User: The target is a FAS1-like dehydratase domain-containing protein from Gammaproteobacteria: MRISSATSAVAPHAFQRTLRRNRNSPKRCVAVTSRRLRSGSPPVTEPLDIDALRESFLGEVFDERSYAVDAKKCVEYALSCGELAPRYTDPNDPDFQAPPTFPTSFQGGKRLPDGFPKLPGLGMDAGKAVTAMKPIRPGVPLTGRKHLHDVYTKTGRSGRMVFMVIRLELFDPDDVPVATADTSIVIRERPSE

The starting minibinder, 63 residues long, is: MFSITYEGKKYELKFPGKKPTKENVEEFKKEAEKKVKELEVSEEEKRRILRQFLGLYLSLLFS

A model of the two together, with the target as the first chain:
Amino acid sequence: MRISSATSAVAPHAFQRTLRRNRNSPKRCVAVTSRRLRSGSPPVTEPLDIDALRESFLGEVFDERSYAVDAKKCVEYALSCGELAPRYTDPNDPDFQAPPTFPTSFQGGKRLPDGFPKLPGLGMDAGKAVTAMKPIRPGVPLTGRKHLHDVYTKTGRSGRMVFMVIRLELFDPDDVPVATADTSIVIRERPSE
Amino acid sequence: MFSITYEGKKYELKFPGKKPTKENVEEFKKEAEKKVKELEVSEEEKRRILRQFLGLYLSLLFS
């Protein structure tokens, strides 16, 4: 089975945005308009402003860190998935490498951009995606950069659902792309009554 | 949605909506096998695709 009817998780403008366009002009004196970016307890009855979230956060890297690729963890991951081939399970294999979906095991770092509004509830898992471009080899550290890749809504019987896609982009020491790992979460919002 | 892209091809499965437990993993495998059988690829490639989807499902334990 395969339904690739919606490869629409990629928002074109997320890659067209210029990062740090106004980063070097810290205007701290305009307190009257800072309310829309407040971190704090959001009103439970106010829906998230999706257009504002996209304008403020889409495509901007909010977390960058180095990931060690540990041979023992690679083997443990491979075995848990039923992989038996020596290239995934034997560190002495000349092509020893992580399974393609290994990037989903990288942990740590910020989960959301600084200044992101407090969410009205706990997010639930809604999806995972991996794009594998080059083999990941133990002993070769990777740089991971996270950005908010997409934010969109669907309306259901219980109200509006907000979907967020966080993309971890992984690069080798020469800054060549190796893989991406997406985590999708969904948050249910209740309409105001 | 679960999605895996490698070697120029994209594979998708419906998100199962349940955390992995011993029972849920077996159910996921059976559902994934039914869907993978529909692909026009070799039996070896079907097994590779299944293992990768199992990896995605199990990764939910990391969050």

Where does it sit?

Model: Its first strand pairs, backbone to backbone, with target Ala126, Lys128, Val130 and Ala132. Its second helix lies against target residues including Tyr77, Cys81, Glu83, Thr101 and Thr104. All structures and binding effects here are computed, not measured.

User: Each step mutates the parent, the best binder so far. Do Ile4 to Leu, Glu12 to Ser, Phe15 to Asn and Gly55 to Glu reduce its hold?

Model: Yes, the predicted hold is greatly reduced. Binder Gly55, in the second helix, makes a backbone hydrogen bond to target Tyr77; Glu instead meets target Cys81, possibly crowding the helix. Binder Asn15 trades broad loop packing for a hydrogen bond to target Ala126, and binder Leu4 only grazes target Thr101.

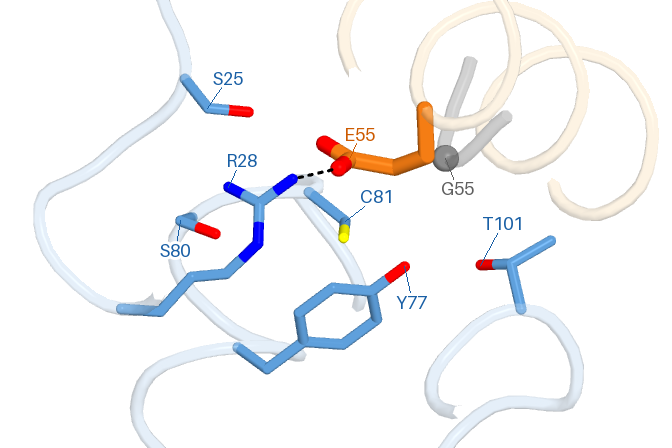
Gly55 to Glu near target Tyr77, Ser80 and Cys81, with the old residue gray, the new orange and the target blue. Here and below, any dashes link polar atoms that lie close in one sampled model; the text counts only contacts that most of the models share.

User: What happens to binding with Glu38 to Met, Leu39 to Met, Arg51 to Met and Phe62 to Ser?

Model: It is predicted to go down. In the binder's second helix, neutral Met51 cannot keep the salt bridge to target Glu83, and Ser62 gives up packing against target Tyr77, Thr104 and Ser105. Either loss could matter.

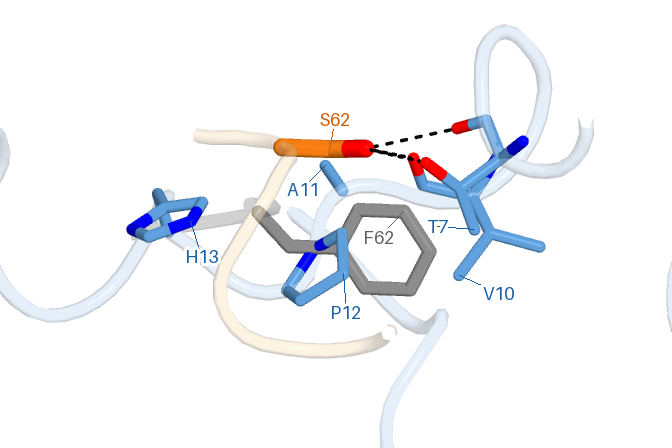
Phe62 to Ser near target Val10, Pro12 and His13, with the old binder overlaid on the new pose.

User: How would Thr5 to Tyr and Ser59 to Glu change the interaction?

Model: They would weaken it sharply in the model, leaving no reliable placement. In the parent, Thr5 rests on target Thr131 and Ser59 on target Thr104. Larger side chains may not fit there.

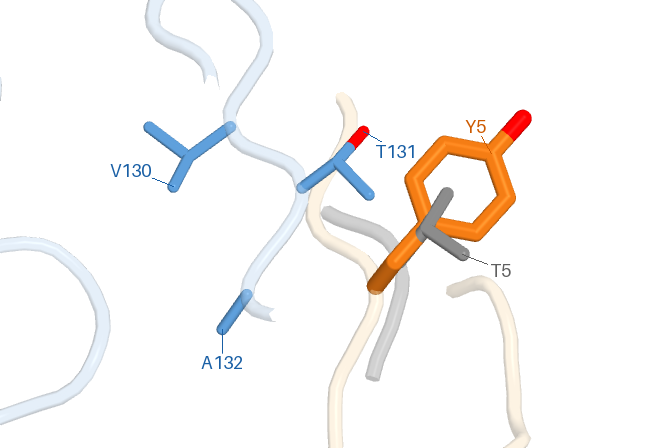
Thr5 to Tyr beside target Val130, Thr131 and Ala132.

User: Could Phe2 to Tyr and Glu38 to Ala cost some grip?

Model: Yes, the predicted grip loosens. On the binder's first strand, Tyr2 keeps target Lys128 and adds Gly127, but binder Phe15 leaves target Asp125 through Gly127, perhaps outweighing that gain. Binder position 38 has no steady contact either way.

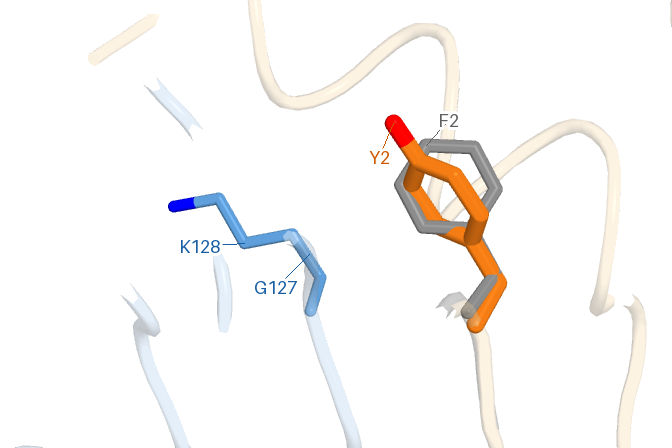
Phe2 to Tyr beside target Gly127 and Lys128.

User: What would you expect from Leu56 to Asn and Phe62 to Leu?

Model: Expect much weaker binding, with no trustworthy pose. The parent's Leu56 lies against target Thr101 and Lys128, whose carbon atoms may suit a polar amide poorly. Losing binder Phe62's ring could also contribute.

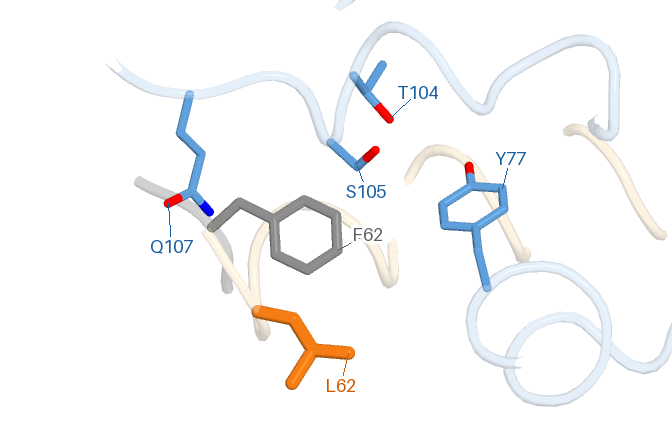
Phe62 to Leu, overlaid on the parent's pose, near target Tyr77, Thr104 and Ser105.

User: Do Arg48 to Ala and Gln52 to Gly cost us anything?

Model: Yes, much of the predicted binding is lost. Removing binder Arg48 takes a like charge away from target Arg87, but binder Gly52 cannot reproduce glutamine's packing against target Pro100 and Thr101. Glycine may also destabilize the helix.

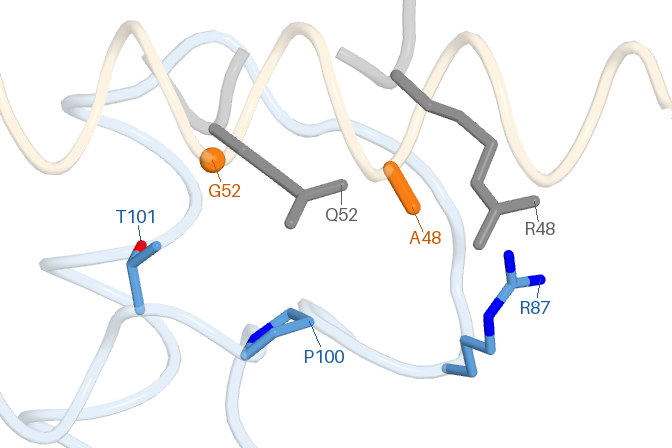
Gln52 to Gly and Arg48 to Ala near target Arg87, Pro100 and Thr101.

User: Do Phe15 to Tyr, Lys35 to Tyr, Ser59 to Asn and Leu60 to Glu reduce the hold?

Model: Yes, the modelled hold is far weaker. Binder Tyr15 keeps its loop contacts, and binder Asn59 adds hydrogen bonds to target Thr104. However, binder Glu60 replaces packing against target Asp125 and Lys128 with a negative charge near that aspartate, suggesting repulsion.

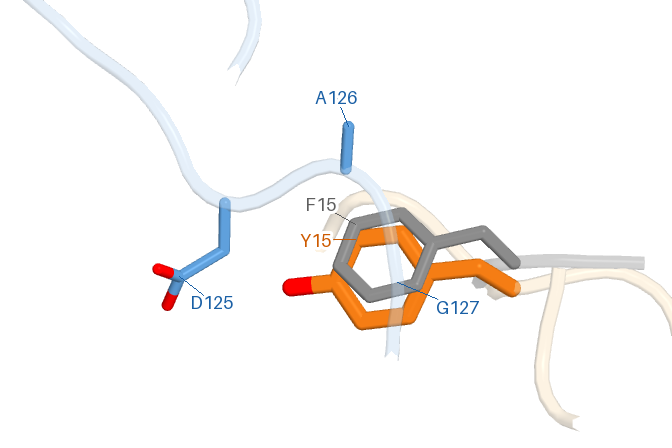
Phe15 to Tyr beside target Asp125, Ala126 and Gly127.

User: What happens with Ile4 to Val, Glu40 to Asp, Phe62 to Leu and Ser63 to Gln?

Model: Predicted binding goes up, and this variant becomes the parent. Binder Val4 still meets target Thr101. Binder Leu62 leaves target Tyr77 and Thr104, keeps Ser105 and makes a backbone hydrogen bond to Gln107. The binder also shifts, separating its Arg48 from target Arg87, which may ease repulsion. No single mutation can take the credit.

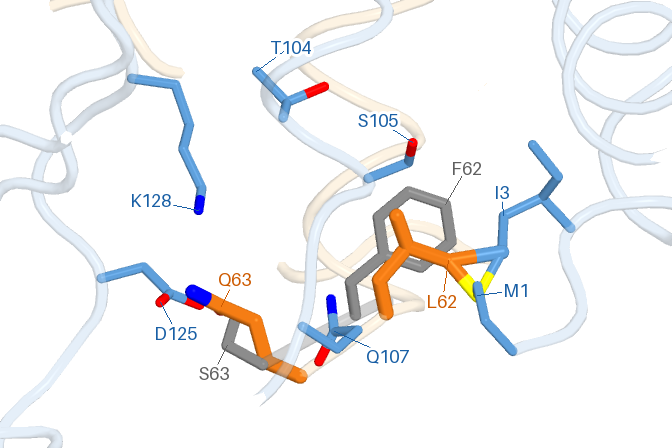
Phe62 to Leu and Ser63 to Gln near target Ser105, Gln107 and Asp125, with the old binder overlaid on the new pose.

User: How would Glu12 to Thr, Leu13 to Val, Lys19 to Asn and Leu56 to Asn change the interaction?

Model: They are predicted to weaken it severely, leaving the pose uncertain. In this parent, loop residue Lys19 forms a salt bridge with target Asp125, which Asn cannot do. Binder Asn56 again accompanies an unresolved pose, suggesting that position needs hydrophobic packing.

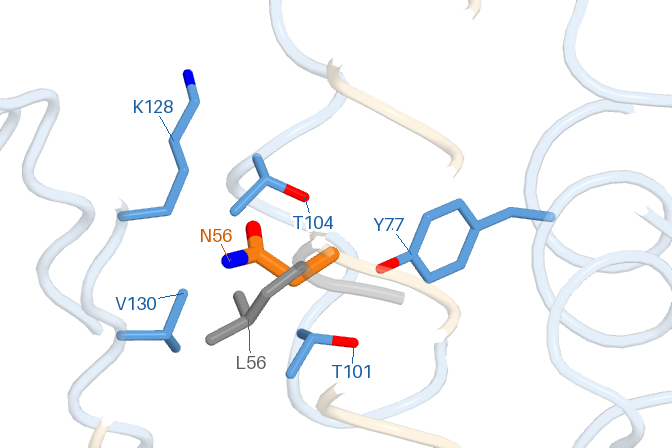
Leu56 to Asn, overlaid on the parent's pose, near target Thr101, Thr104 and Lys128.

User: Could Ser3 to Asn, Glu26 to Asp, Lys35 to Gln and Gln63 to Asn cost some grip?

Model: Yes, the computed grip loosens. Binder Asn3 preserves the strand pairing, but the binder moves, losing hydrogen bonds to target Tyr77 and Gln107 and bringing its Arg48 back near target Arg87. The cost may therefore be indirect.

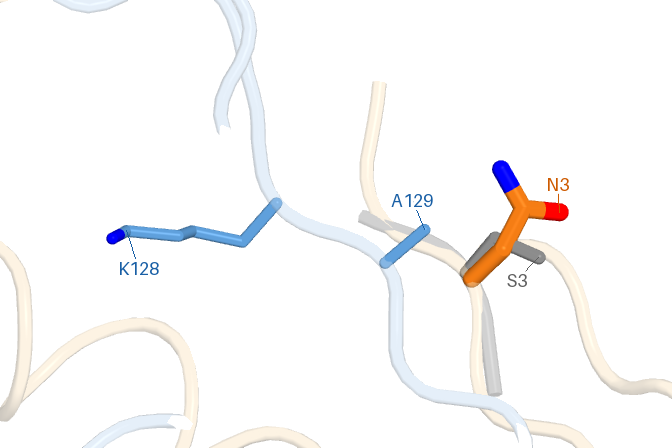
Ser3 to Asn beside target Lys128 and Ala129.

User: What would you expect from Ser3 to Ile, Arg51 to Phe, Leu54 to Tyr and Leu56 to Ala?

Model: Expect far weaker binding, without a dependable arrangement. Binder Phe51 lacks the charge that pairs with target Glu83, and binder Ala56 may be too short to reach target Thr101 and Lys128. Both are inferences from the parent's contacts.

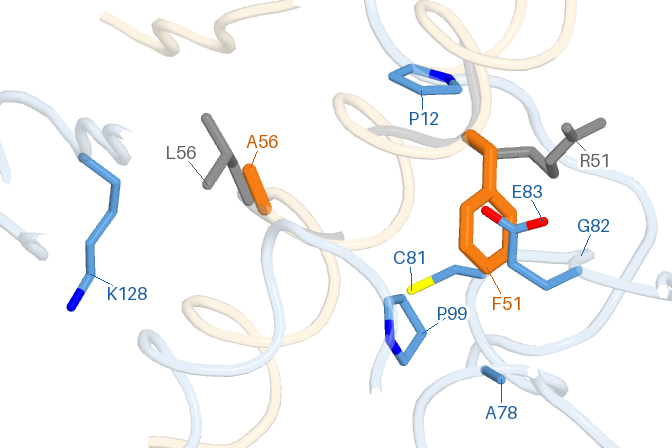
Arg51 to Phe and Leu56 to Ala, overlaid on the parent's pose, near target Gly82, Glu83 and Lys128.

User: Do Phe2 to Ser, Tyr6 to Asn, Leu54 to Phe and Leu61 to Ile cost us anything?

Model: Yes, the predicted loss is large. Binder Ser2 gains a hydrogen bond to target Lys128, but binder Met1 loses its backbone pairing there. Binder Asn6 still touches target Pro100, and binder Phe54 target Cys81. Removing two aromatic rings may unsettle the first strand.

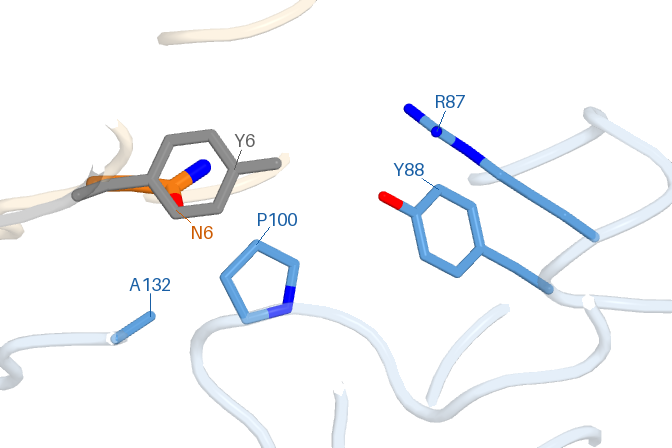
Tyr6 to Asn near target Pro100 and Ala132.

User: Do Glu12 to Asn, Leu13 to Asn, Val25 to Ile and Lys34 to Tyr reduce the hold?

Model: Yes, the predicted hold is reduced. These positions, in the binder's second strand and first helix, make no lasting target contact before or after, so there is no direct explanation. The pose does change, taking binder Leu56 off target Lys128.

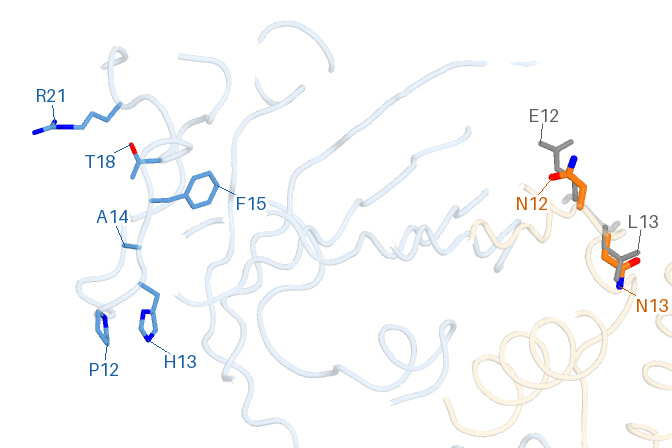
Glu12 to Asn and Leu13 to Asn, shown with target His13, Phe15 and Thr18.

User: What happens with Glu12 to Gln, Lys34 to Glu, Leu54 to Arg and Leu60 to Asn?

Model: Computed binding drops steeply. Binder Arg54 adds a hydrogen bond to the backbone of target Cys81, but binder positions 60 and 15 both lose target Asp125. The polar gain seems not to repay the lost packing.

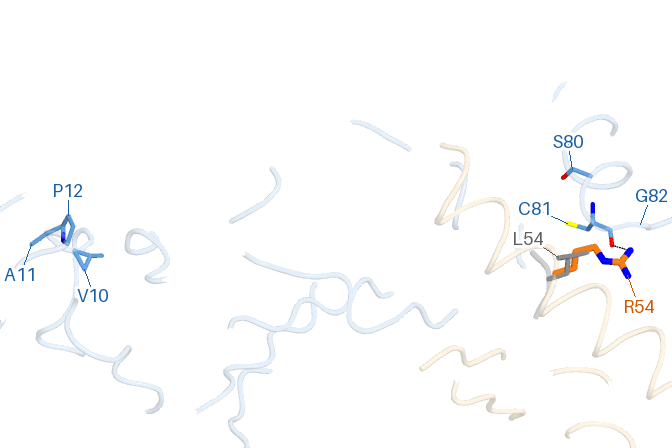
Leu54 to Arg near target Ser80, Cys81 and Gly82.

User: How would Lys14 to Arg, Leu50 to Ala, Gln52 to Glu and Leu62 to Phe change the interaction?

Model: They are predicted to leave it about the same, so the parent stays. Binder Glu52 adds hydrogen bonds to target Thr101, while binder Phe62 touches target Gln107 without the backbone bond, and binder Phe15 loses some packing. Gains and losses may cancel.

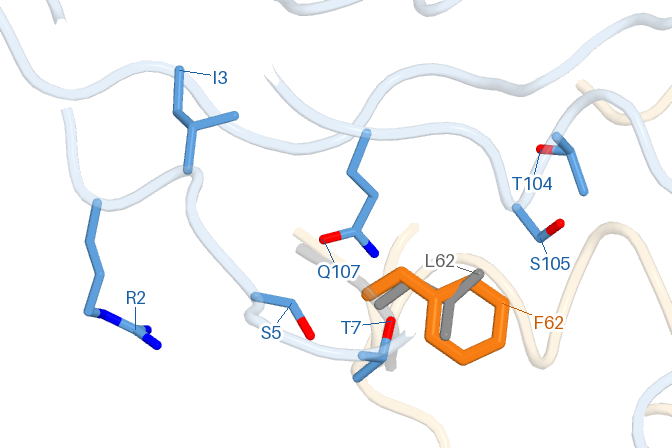
Leu62 to Phe near target Thr104, Ser105 and Gln107.

User: Could Met1 to Ile and Leu56 to Tyr cost some grip?

Model: Yes, the modelled grip loosens greatly, and no clear pose emerges. Binder Met1 pairs with the target through backbone atoms, which Ile also has. The likelier culprit is binder Tyr56, perhaps too bulky beside target Thr101 and Lys128.

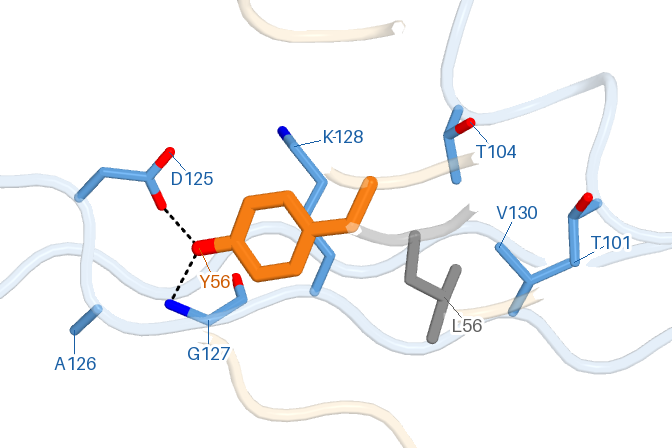
Leu56 to Tyr near target Thr101, Thr104 and Lys128.

User: What would you expect from Tyr6 to Leu and Leu39 to Phe?

Model: Expect stronger binding; this variant becomes the parent. Binder Leu6 keeps the contact with target Pro100, while binder Phe39, in a loop, has no steady target partner. The binder resettles, losing its bond to target Tyr77 as its Gln52 gains hydrogen bonds to target Glu83 and Thr101. Either mutation might help by reseating the helix.

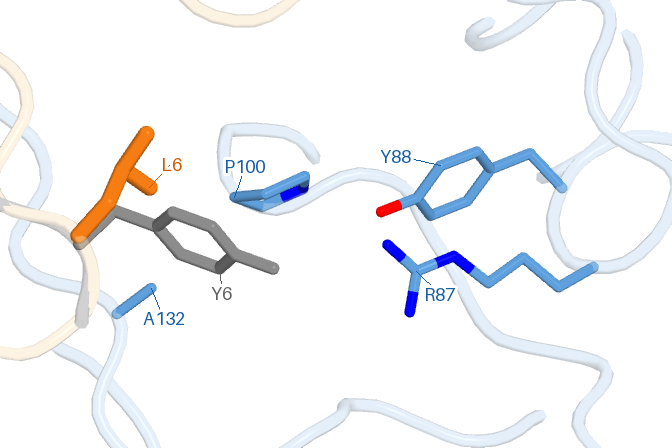
Tyr6 to Leu near target Tyr88, Pro100 and Ala132.

User: Do Arg48 to Asn and Leu54 to Phe cost us anything?

Model: No, predicted binding roughly holds, and the parent stays. Binder position 48 only brushes the target either way. Binder Phe54 touches target Cys81 more lightly than Leu does, perhaps offset by a salt bridge from binder Lys19 to target Asp125.

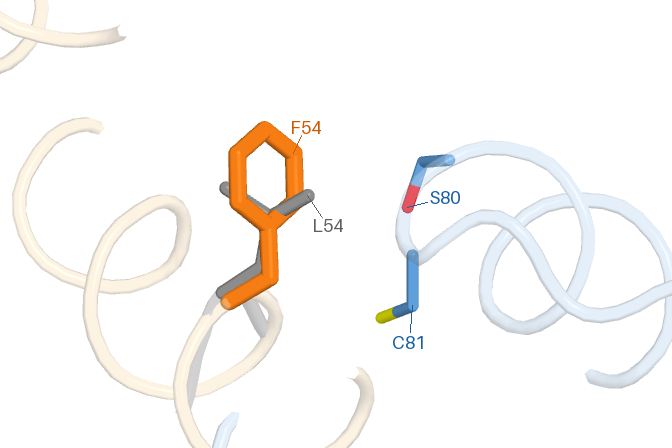
Leu54 to Phe beside target Ser80 and Cys81.

User: Which design comes out best?

Model: The one carrying Ile4 to Val, Tyr6 to Leu, Leu39 to Phe, Glu40 to Asp, Phe62 to Leu and Ser63 to Gln. It is predicted to bind far better than the start, with a confidently modelled interface: MFSVTLEGKKYELKFPGKKPTKENVEEFKKEAEKKVKEFDVSEEEKRRILRQFLGLYLSLLLQ

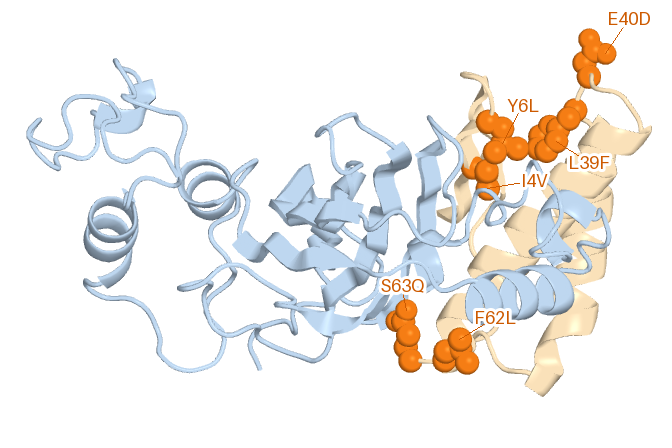
The final complex, with the target pale blue, the binder pale orange and side chains that differ from the start as orange spheres.

User: What does this target want from a binder?

Model: The predictions favor a strand whose positions 1, 3 and 5 pair with the target backbone from Ala126 to Ala132. Nonpolar binder side chains support it: Phe2, Val4 and Leu6 meet target Lys128, Thr101 and Pro100 respectively, and binder Phe15 covers target Asp125 through Gly127.

On the binder's helix, they favor positive Arg51 for target Glu83, a hydrogen-bonding Gln or perhaps Glu at 52 for target Thr101, small Ser59 against target Thr104, and leucines at 56 and 60 along target Lys128. Binder positions 54 and 62 appear to accept Leu or Phe.

Because the mutations come in groups, individual preferences remain inferences. Still, the predictions argue against replacing binder Leu56 with a polar, smaller or bulkier residue, putting Glu at 55, 59 or 60, putting Gly at 52, or trading hydrophobic packing for an isolated hydrogen bond.